# Tuning a nanobody against a methyltransferase domain

Our target is the methylated-DNA-[protein]-cysteine S-methyltransferase DNA binding domain-containing protein from Actinomycetes.

Target sequence: MVDPEPDEYSQDVLDLVERIPSGRVMSYGDIAEYLERGGPRQVGAVMAGWGGAVPWWRVVRADGRPPSCHEARALSHYASEATPMRPRSDRVDMRRARWEGPQGL

Starting nanobody, numbered sequentially along the chain: EVQLLESGGGEVQPGGSLRLSCAASGFTLSLGLMSWYRQAPGKQREWVSTILGREGIKYAESVKGRFTISRDNAKNTLYLQMSSLRAEDTAVYYCAKFNLGIPRRDEGKHSWGQGTLVTVKP

Modelled complex:
Amino acid sequence: MVDPEPDEYSQDVLDLVERIPSGRVMSYGDIAEYLERGGPRQVGAVMAGWGGAVPWWRVVRADGRPPSCHEARALSHYASEATPMRPRSDRVDMRRARWEGPQGL
Amino acid sequence: EVQLLESGGGEVQPGGSLRLSCAASGFTLSLGLMSWYRQAPGKQREWVSTILGREGIKYAESVKGRFTISRDNAKNTLYLQMSSLRAEDTAVYYCAKFNLGIPRRDEGKHSWGQGTLVTVKP
């Protein structure tokens, strides 16, 4: 049996997620749009298989809902990272928290 | 700079146990895709186990039930607890970090430790 490792597309997704700053997020769709390949569902599949190797809580649904599998852990991370949240909600405030992707300085 | 330093190897009788350690620096181990590999003399390097972030753990079939991978986030250290050791487990054991982005360009797909020798006497 050969060692498990992500394929090239999965590596591209994970590389982007690894770079999301503390206190910022991207949606599954934001990631797909940045990479210009795949869609939100394909990004979701990568995160389901390999997300444990990156700051997975920083990838959210378009409406700011945390990943479904580990909501409590995600919310704990948002609190410690001071991620902007919608008032009285478990949803990230996408207007304030959305990261536009790697930029130059 | 990523650095990985294995320790804990040695000679052991069949059925015995050893615990390998891999002290990591230059990155936060708890957020890495970390693996153990081994290489017996004259053989190709063989995957042993992977720990994926906080919850994902996988083992090669040949070690499942006998080896346990774990980590200590406070010490930034990866472990491999080996039990029920057999002669076929004799090898140099390597700690490896899967690289993404700039480290992948500079150091290749993995960053490797220097290895620690495990010898299971016949």
């Amino acid at each position: 049996m050969v060692d498990p490792e992500p394929d090239e597309y999965s590596q591209d997704v994970l590389d982007l997620v690894e770079r999301i700053p503390s206190g910022r997020v991207m949606s599954y769709g934001d990631i797909a749009e940045y990479l210009e390949r795949g869609g939100p569902r394909q990004v979701g599949a990568v995160m389901a298989g390999w997300g444990g190797a990156v700051p997975w809580w920083r990838v959210v649904r378009a409406d700011g809902r945390p990943p479904s599998c580990h909501e409590a852990r995600a919310l704990s991370h948002y609190a410690s990272e001071a991620t902007p949240m919608r008032p009285r909600s478990d949803r990230v405030d996408m207007r304030r928290a959305r990261w536009e992707g790697p930029q130059g300085l | 700079e990523v650095q990985l330093l294995e320790s804990g190897g040695g000679e052991v009788q069949p059925g015995g146990s050893l615990r390998l350690s891999c002290a990591a620096s230059g990155f936060t181990l708890s957020l890495g895709l970390m693996s153990w590999y081994r290489q017996a003399p004259g053989k190709q390097r063989e995957w042993v186990s992977t720990i994926l972030g906080r919850e994902g753990i996988k083992y090669a079939e040949s070690v499942k039930g006998r080896f346990t991978i774990s980590r200590d986030n406070a010490k930034n250290t990866l472990y491999l607890q080996m039990s029920s050791l057999r002669a076929e487990d004799t090898a140099v054991y390597y700690c490896a970090k899967f690289n993404l982005g700039i480290p992948r360009r500079d150091e290749g797909k993995h960053s490797w430790g220097q290895g620690t020798l495990v010898t299971v006497k016949p």

Every structure here is predicted, and every effect comes from comparing computed interfaces rather than from measurement.

## 1. Histidine 110 to tyrosine

Let's begin in the binder's CDR3, where His110 only grazes the target's Glu5. Changing it to tyrosine is predicted to be helpful, and this design becomes the parent sequence, the one we build on. Tyr110 hydrogen-bonds to Glu5, probably thanks to its longer reach. Elsewhere, binder Lys58 settles against target Trp50.

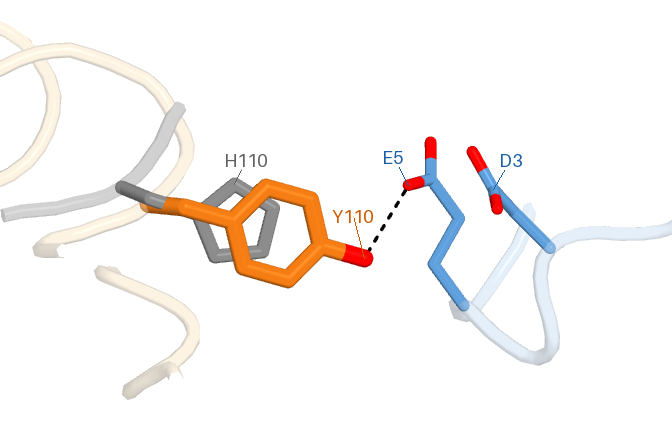
Histidine 110 (gray) to tyrosine (orange), with target Asp3 and Glu5 in blue. Here and below, any dashes link polar atoms that lie close in one sampled model; the description keeps to bonds found in a majority of the models.

## 2. Tyrosine 110 to asparagine

Can asparagine stand in for tyrosine beside target Glu5? The mutation is predicted to be very harmful. No reliable pose emerges, so we can only suspect that asparagine, though polar, is too short.

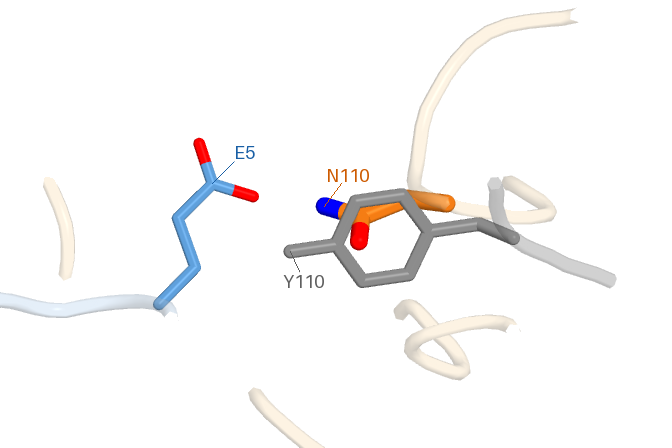
Tyrosine 110 to asparagine, with target Glu5.

## 3. Leucine 100 to phenylalanine

Binder Leu100 rests against target Leu14 and Glu18. Phenylalanine here is predicted to be harmless, with no real gain, so leucine stays. The ring reaches target Pro6, Leu14, Asp15, Ala53 and Val54, but binder Lys58 loses its packing and Gly101 its hydrogen bond, which may cancel the benefit.

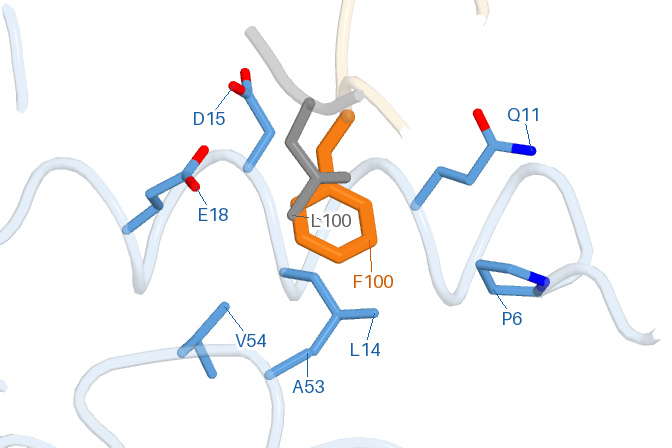
Leucine 100 to phenylalanine, among target Pro6, Leu14, Asp15, Ala53 and Val54.

## 4. Leucine 100 to glycine

Now we remove the side chain that meets target Leu14 and Glu18. This is predicted to be severely harmful. The binder cannot be placed with confidence, perhaps because glycine gives up hydrophobic bulk and loosens the loop.

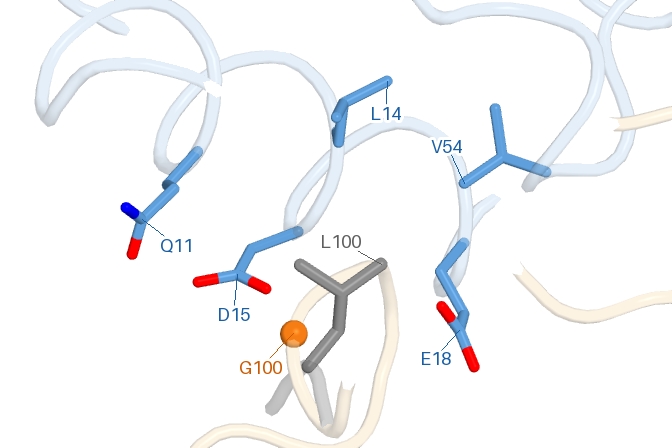
Leucine 100 to glycine, laid onto the earlier pose near target Leu14 and Glu18.

## 5. Leucine 31 to tyrosine

Over in CDR1, Leu31 brushes target Gly52, Ala53, Val54 and Trp57. Tyrosine is predicted to be harmless but no better, and we keep the parent sequence. Its ring lies against target Val54, Pro55 and Trp57. That gain may be offset as binder Gly53 loses a backbone hydrogen bond and Lys58 its packing.

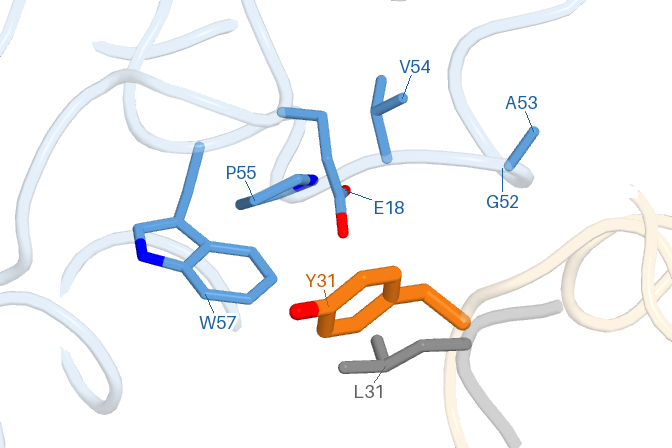
Leucine 31 to tyrosine, with target Val54, Pro55 and Trp57.

## 6. Glycine 53 to alanine

In CDR2, Gly53 hydrogen-bonds to target Gly52, backbone to backbone. Adding alanine's methyl group is predicted to be harmful. The new residue touches target Ala53, while the backbone bond passes to binder Arg54. The loop apparently shifts to make room.

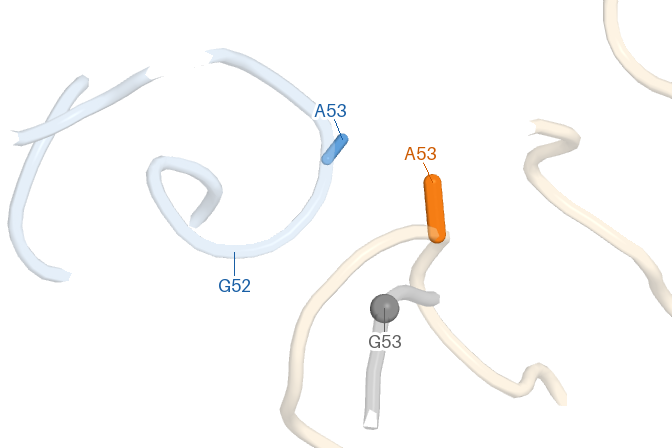
Glycine 53 to alanine near target Gly52 and Ala53, with the old binder laid onto the new pose.

## 7. Leucine 100 to glutamate

What about a charge where leucine meets target Leu14 and Glu18? Glutamate is predicted to be strongly harmful. We get no trustworthy pose, but an acid plausibly suits neither the target's hydrophobic Leu14 nor its acidic Asp15 and Glu18.

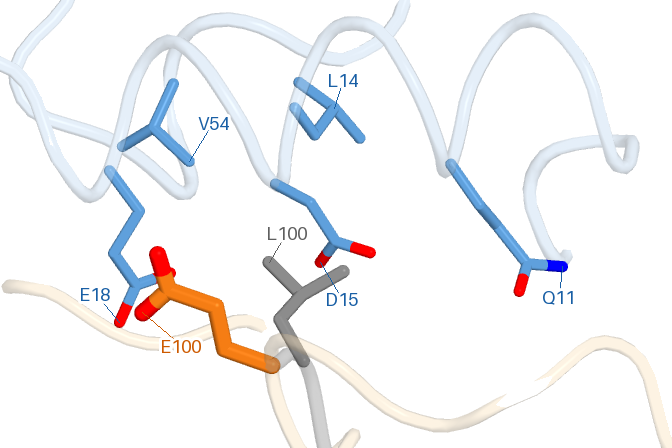
Leucine 100 to glutamate, laid onto the earlier pose near target Leu14, Asp15 and Glu18.

## 8. Arginine 54 to tyrosine

Binder Arg54 lies against target Arg73, which shares its positive charge. Tyrosine is predicted to be very helpful, and we carry it forward. It nestles against target Gly52 through Trp57, and both it and binder Glu55 form backbone hydrogen bonds with Gly52. Binder Lys58 also bonds to the backbone of target Gly49, though binder Leu100 leaves target Leu14. Aromatic packing and relief from repulsion probably both contribute.

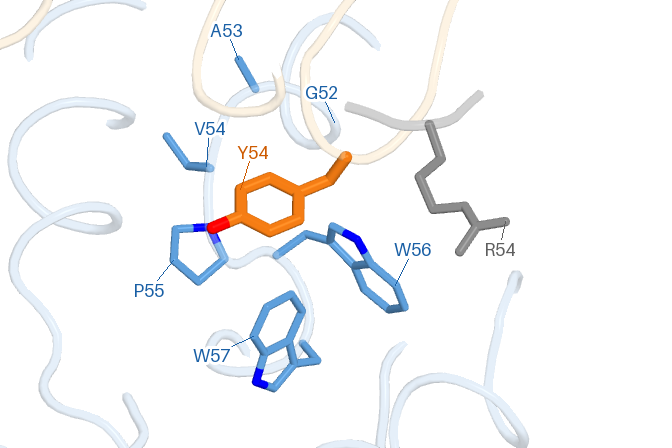
Arginine 54 to tyrosine beside target Gly52 through Trp57, with the old binder laid onto the new pose.

## 9. Leucine 52 to threonine

Nearby, binder Leu52 covers target Trp50, Gly52 and Ala53. The prediction for threonine is a large harmful effect. It only skims that surface, and binder Tyr54 lets go of Gly52 and Ala53 while picking up target His70 and Arg73. The longer side chain seems to seat the whole loop.

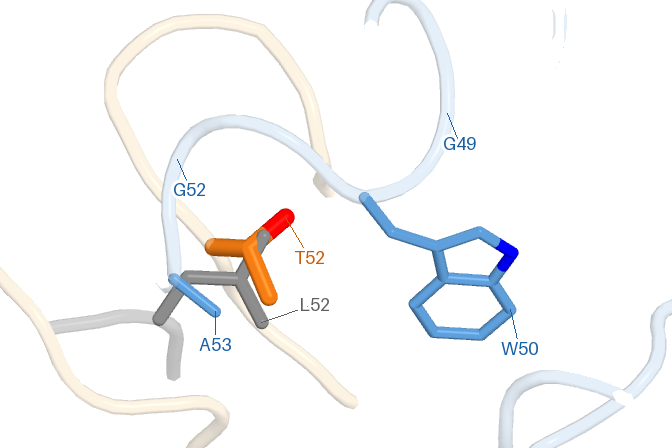
Leucine 52 to threonine, with target Gly49, Trp50, Gly52 and Ala53.

## 10. Glycine 101 to arginine

Binder Gly101 hydrogen-bonds through its backbone to target Asp15. Arginine is predicted to be harmless, an even trade that we don't keep. It forms salt bridges with target Asp12 and Asp15. However, it also approaches the target's positive Arg19, and binder Arg104 loses target Gln11, so the effects may balance.

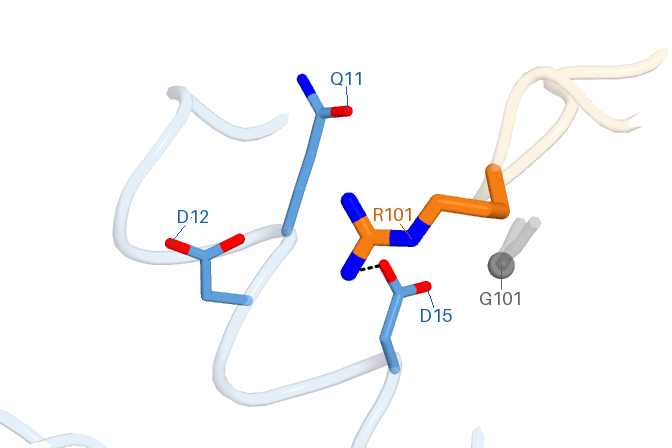
Glycine 101 to arginine, with target Gln11, Asp12 and Asp15.

## 11. Leucine 31 to threonine

In the current parent sequence, Leu31 has no consistent contact with the target. Threonine is predicted to be helpful, and it stays. It hardly touches target Ala53, but notice its neighbor: binder Gly32 gains a backbone hydrogen bond with that alanine. A smaller side chain may let CDR1 come closer.

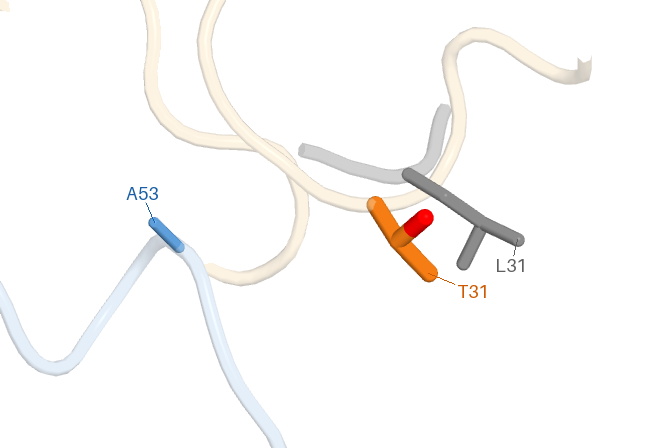
Leucine 31 to threonine, with target Ala53.

## 12. Leucine 33 to tryptophan

Binder Leu33 sits on target Trp50 and Ala53. Enlarging it to tryptophan is predicted to be harmful. The ring keeps both partners and adds target Pro6 and Leu14. Yet the binder loses Gly32's backbone bond, Phe98's packing on Pro6 and Arg104's salt bridge to target Asp15, suggesting that the bulk crowds its neighbors.

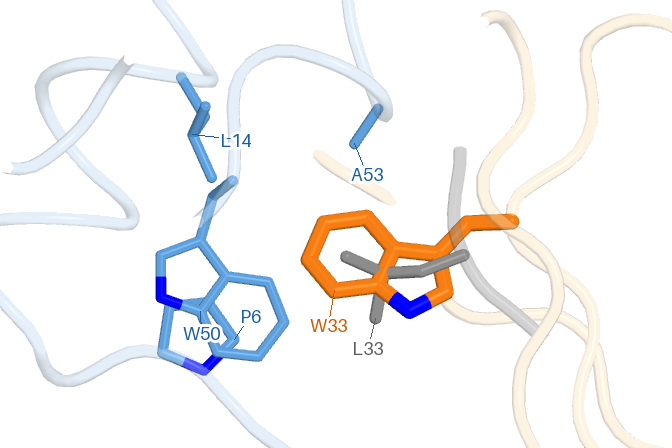
Leucine 33 to tryptophan, among target Pro6, Leu14, Trp50 and Ala53.

## 13. Leucine 52 to glutamate

We return to the leucine over target Trp50, Gly52 and Ala53. Here glutamate is predicted to be harmful. It preserves that packing and even hydrogen-bonds to Gly52's backbone, although binder Arg104 loses its salt bridge. The local contacts don't explain the result; partly burying a charge might.

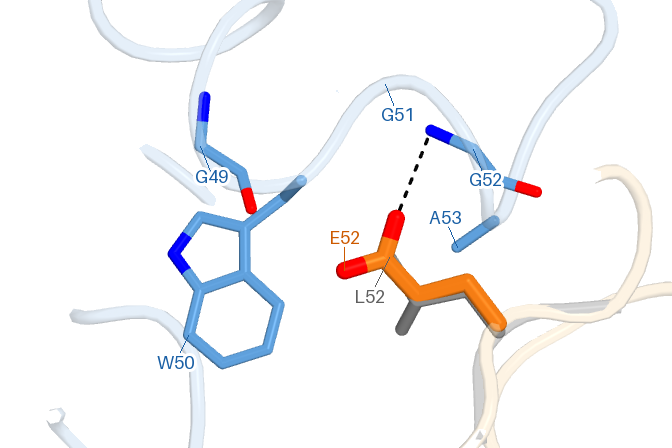
Leucine 52 to glutamate, beside target Gly49 through Ala53.

## 14. Leucine 29 to isoleucine

Leu29, in CDR1, makes no lasting contact with the target. Swapping in its isomer is predicted to be harmless, and the parent sequence stands. Isoleucine finds no partner either, which likely explains why so little changes.

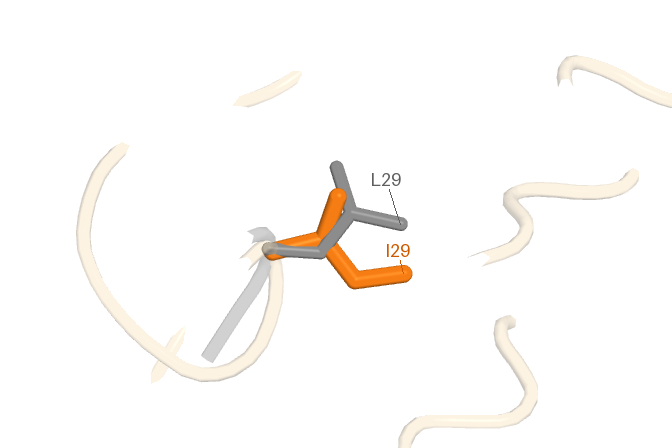
Leucine 29 to isoleucine, with no target residue close enough to draw.

## 15. Tyrosine 54 to lysine

Next, lysine replaces the ring lying along target Gly52 through Trp57. A very harmful effect is predicted. Like the earlier arginine, lysine ends up against target Arg73, and the backbone bonds from binder positions 32, 54 and 55 disappear. This patch appears to prefer a ring to a flexible positive chain.

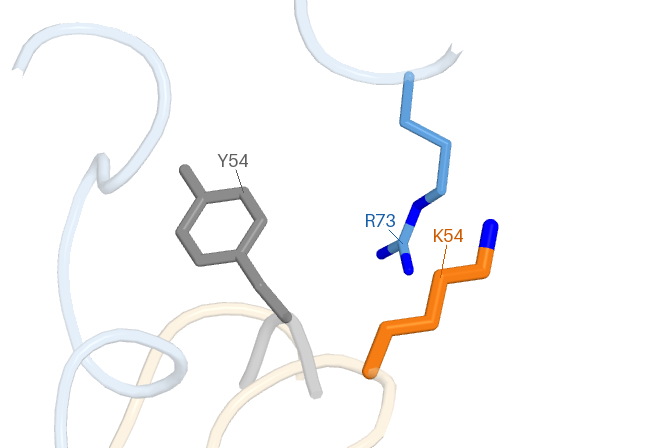
Tyrosine 54 to lysine near target Arg73, with the old binder laid onto the new pose.

## 16. Tyrosine 110 to isoleucine

Binder Tyr110 now both leans on and hydrogen-bonds to target Glu5. The mutation to isoleucine is predicted to be harmful. The new side chain scarcely reaches Glu5, and binder Arg104 loses its salt bridge. Alongside histidine and asparagine, this suggests that the position needs both length and a polar tip.

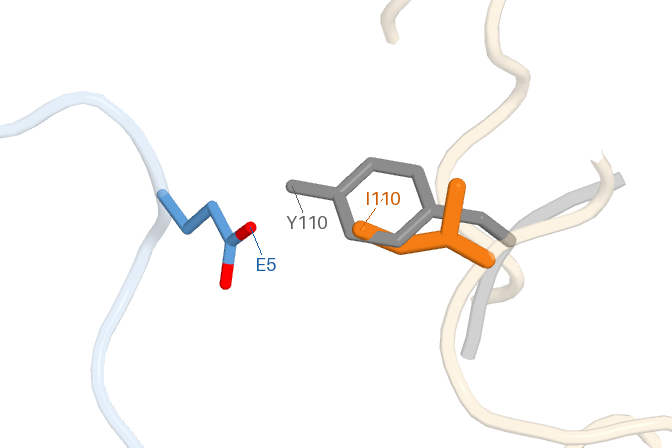
Tyrosine 110 to isoleucine, with target Glu5.

## 17. Phenylalanine 98 to glutamine

Phe98, in CDR3, presses against target Glu5, Pro6 and Gln11. Putting glutamine there is predicted to be highly harmful. Those contacts all become faint, presumably because a flexible amide cannot replace a broad nonpolar face.

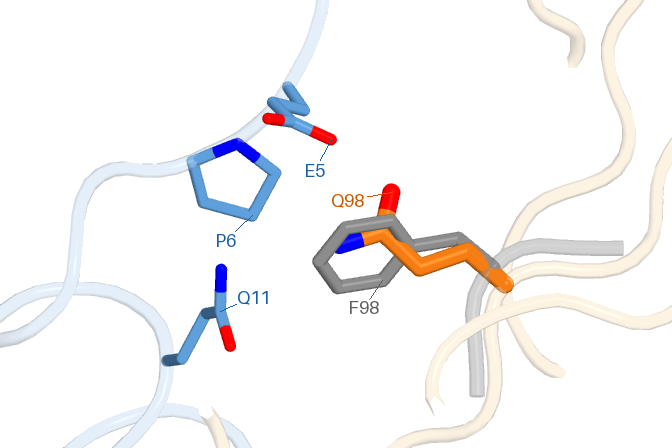
Phenylalanine 98 to glutamine, with target Glu5, Pro6 and Gln11.

## What this target wants

Our best is design 11, which combines histidine 110 to tyrosine, arginine 54 to tyrosine and leucine 31 to threonine. Its interface is confidently modelled and predicted to be far better than the starting one.

Final sequence: EVQLLESGGGEVQPGGSLRLSCAASGFTLSTGLMSWYRQAPGKQREWVSTILGYEGIKYAESVKGRFTISRDNAKNTLYLQMSSLRAEDTAVYYCAKFNLGIPRRDEGKYSWGQGTLVTVKP

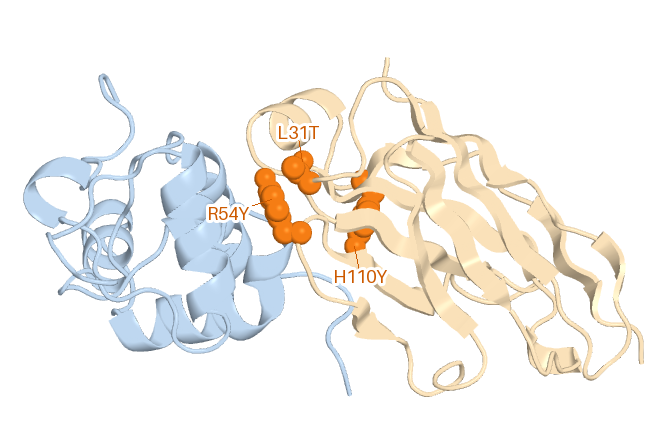
The final complex, with the target pale blue, the binder pale orange and the mutated side chains as orange spheres.

So what do the predictions favor? Along the target's Trp50 to Trp57 stretch, they favor close packing supported by backbone hydrogen bonds. On the binder, that means an aromatic ring at 54, leucines at 33 and 52, glycine at 53 and a small residue such as threonine at 31.

Toward the target's N-terminus, they favor binder Phe98 over target Pro6, with binder Tyr110 and Lys109 engaging target Glu5. Binder position 100 prefers a sizable hydrophobic side chain, although it is only varied before Tyr54 arrives.

The predictions argue against positive charge at binder position 54, acids at 52 or 100, shorter side chains at 52, 98, 100 or 110, and added bulk at 33 or 53. Above all, they warn against gaining side-chain contacts at the cost of the backbone bonds to the target's Gly52 and Ala53.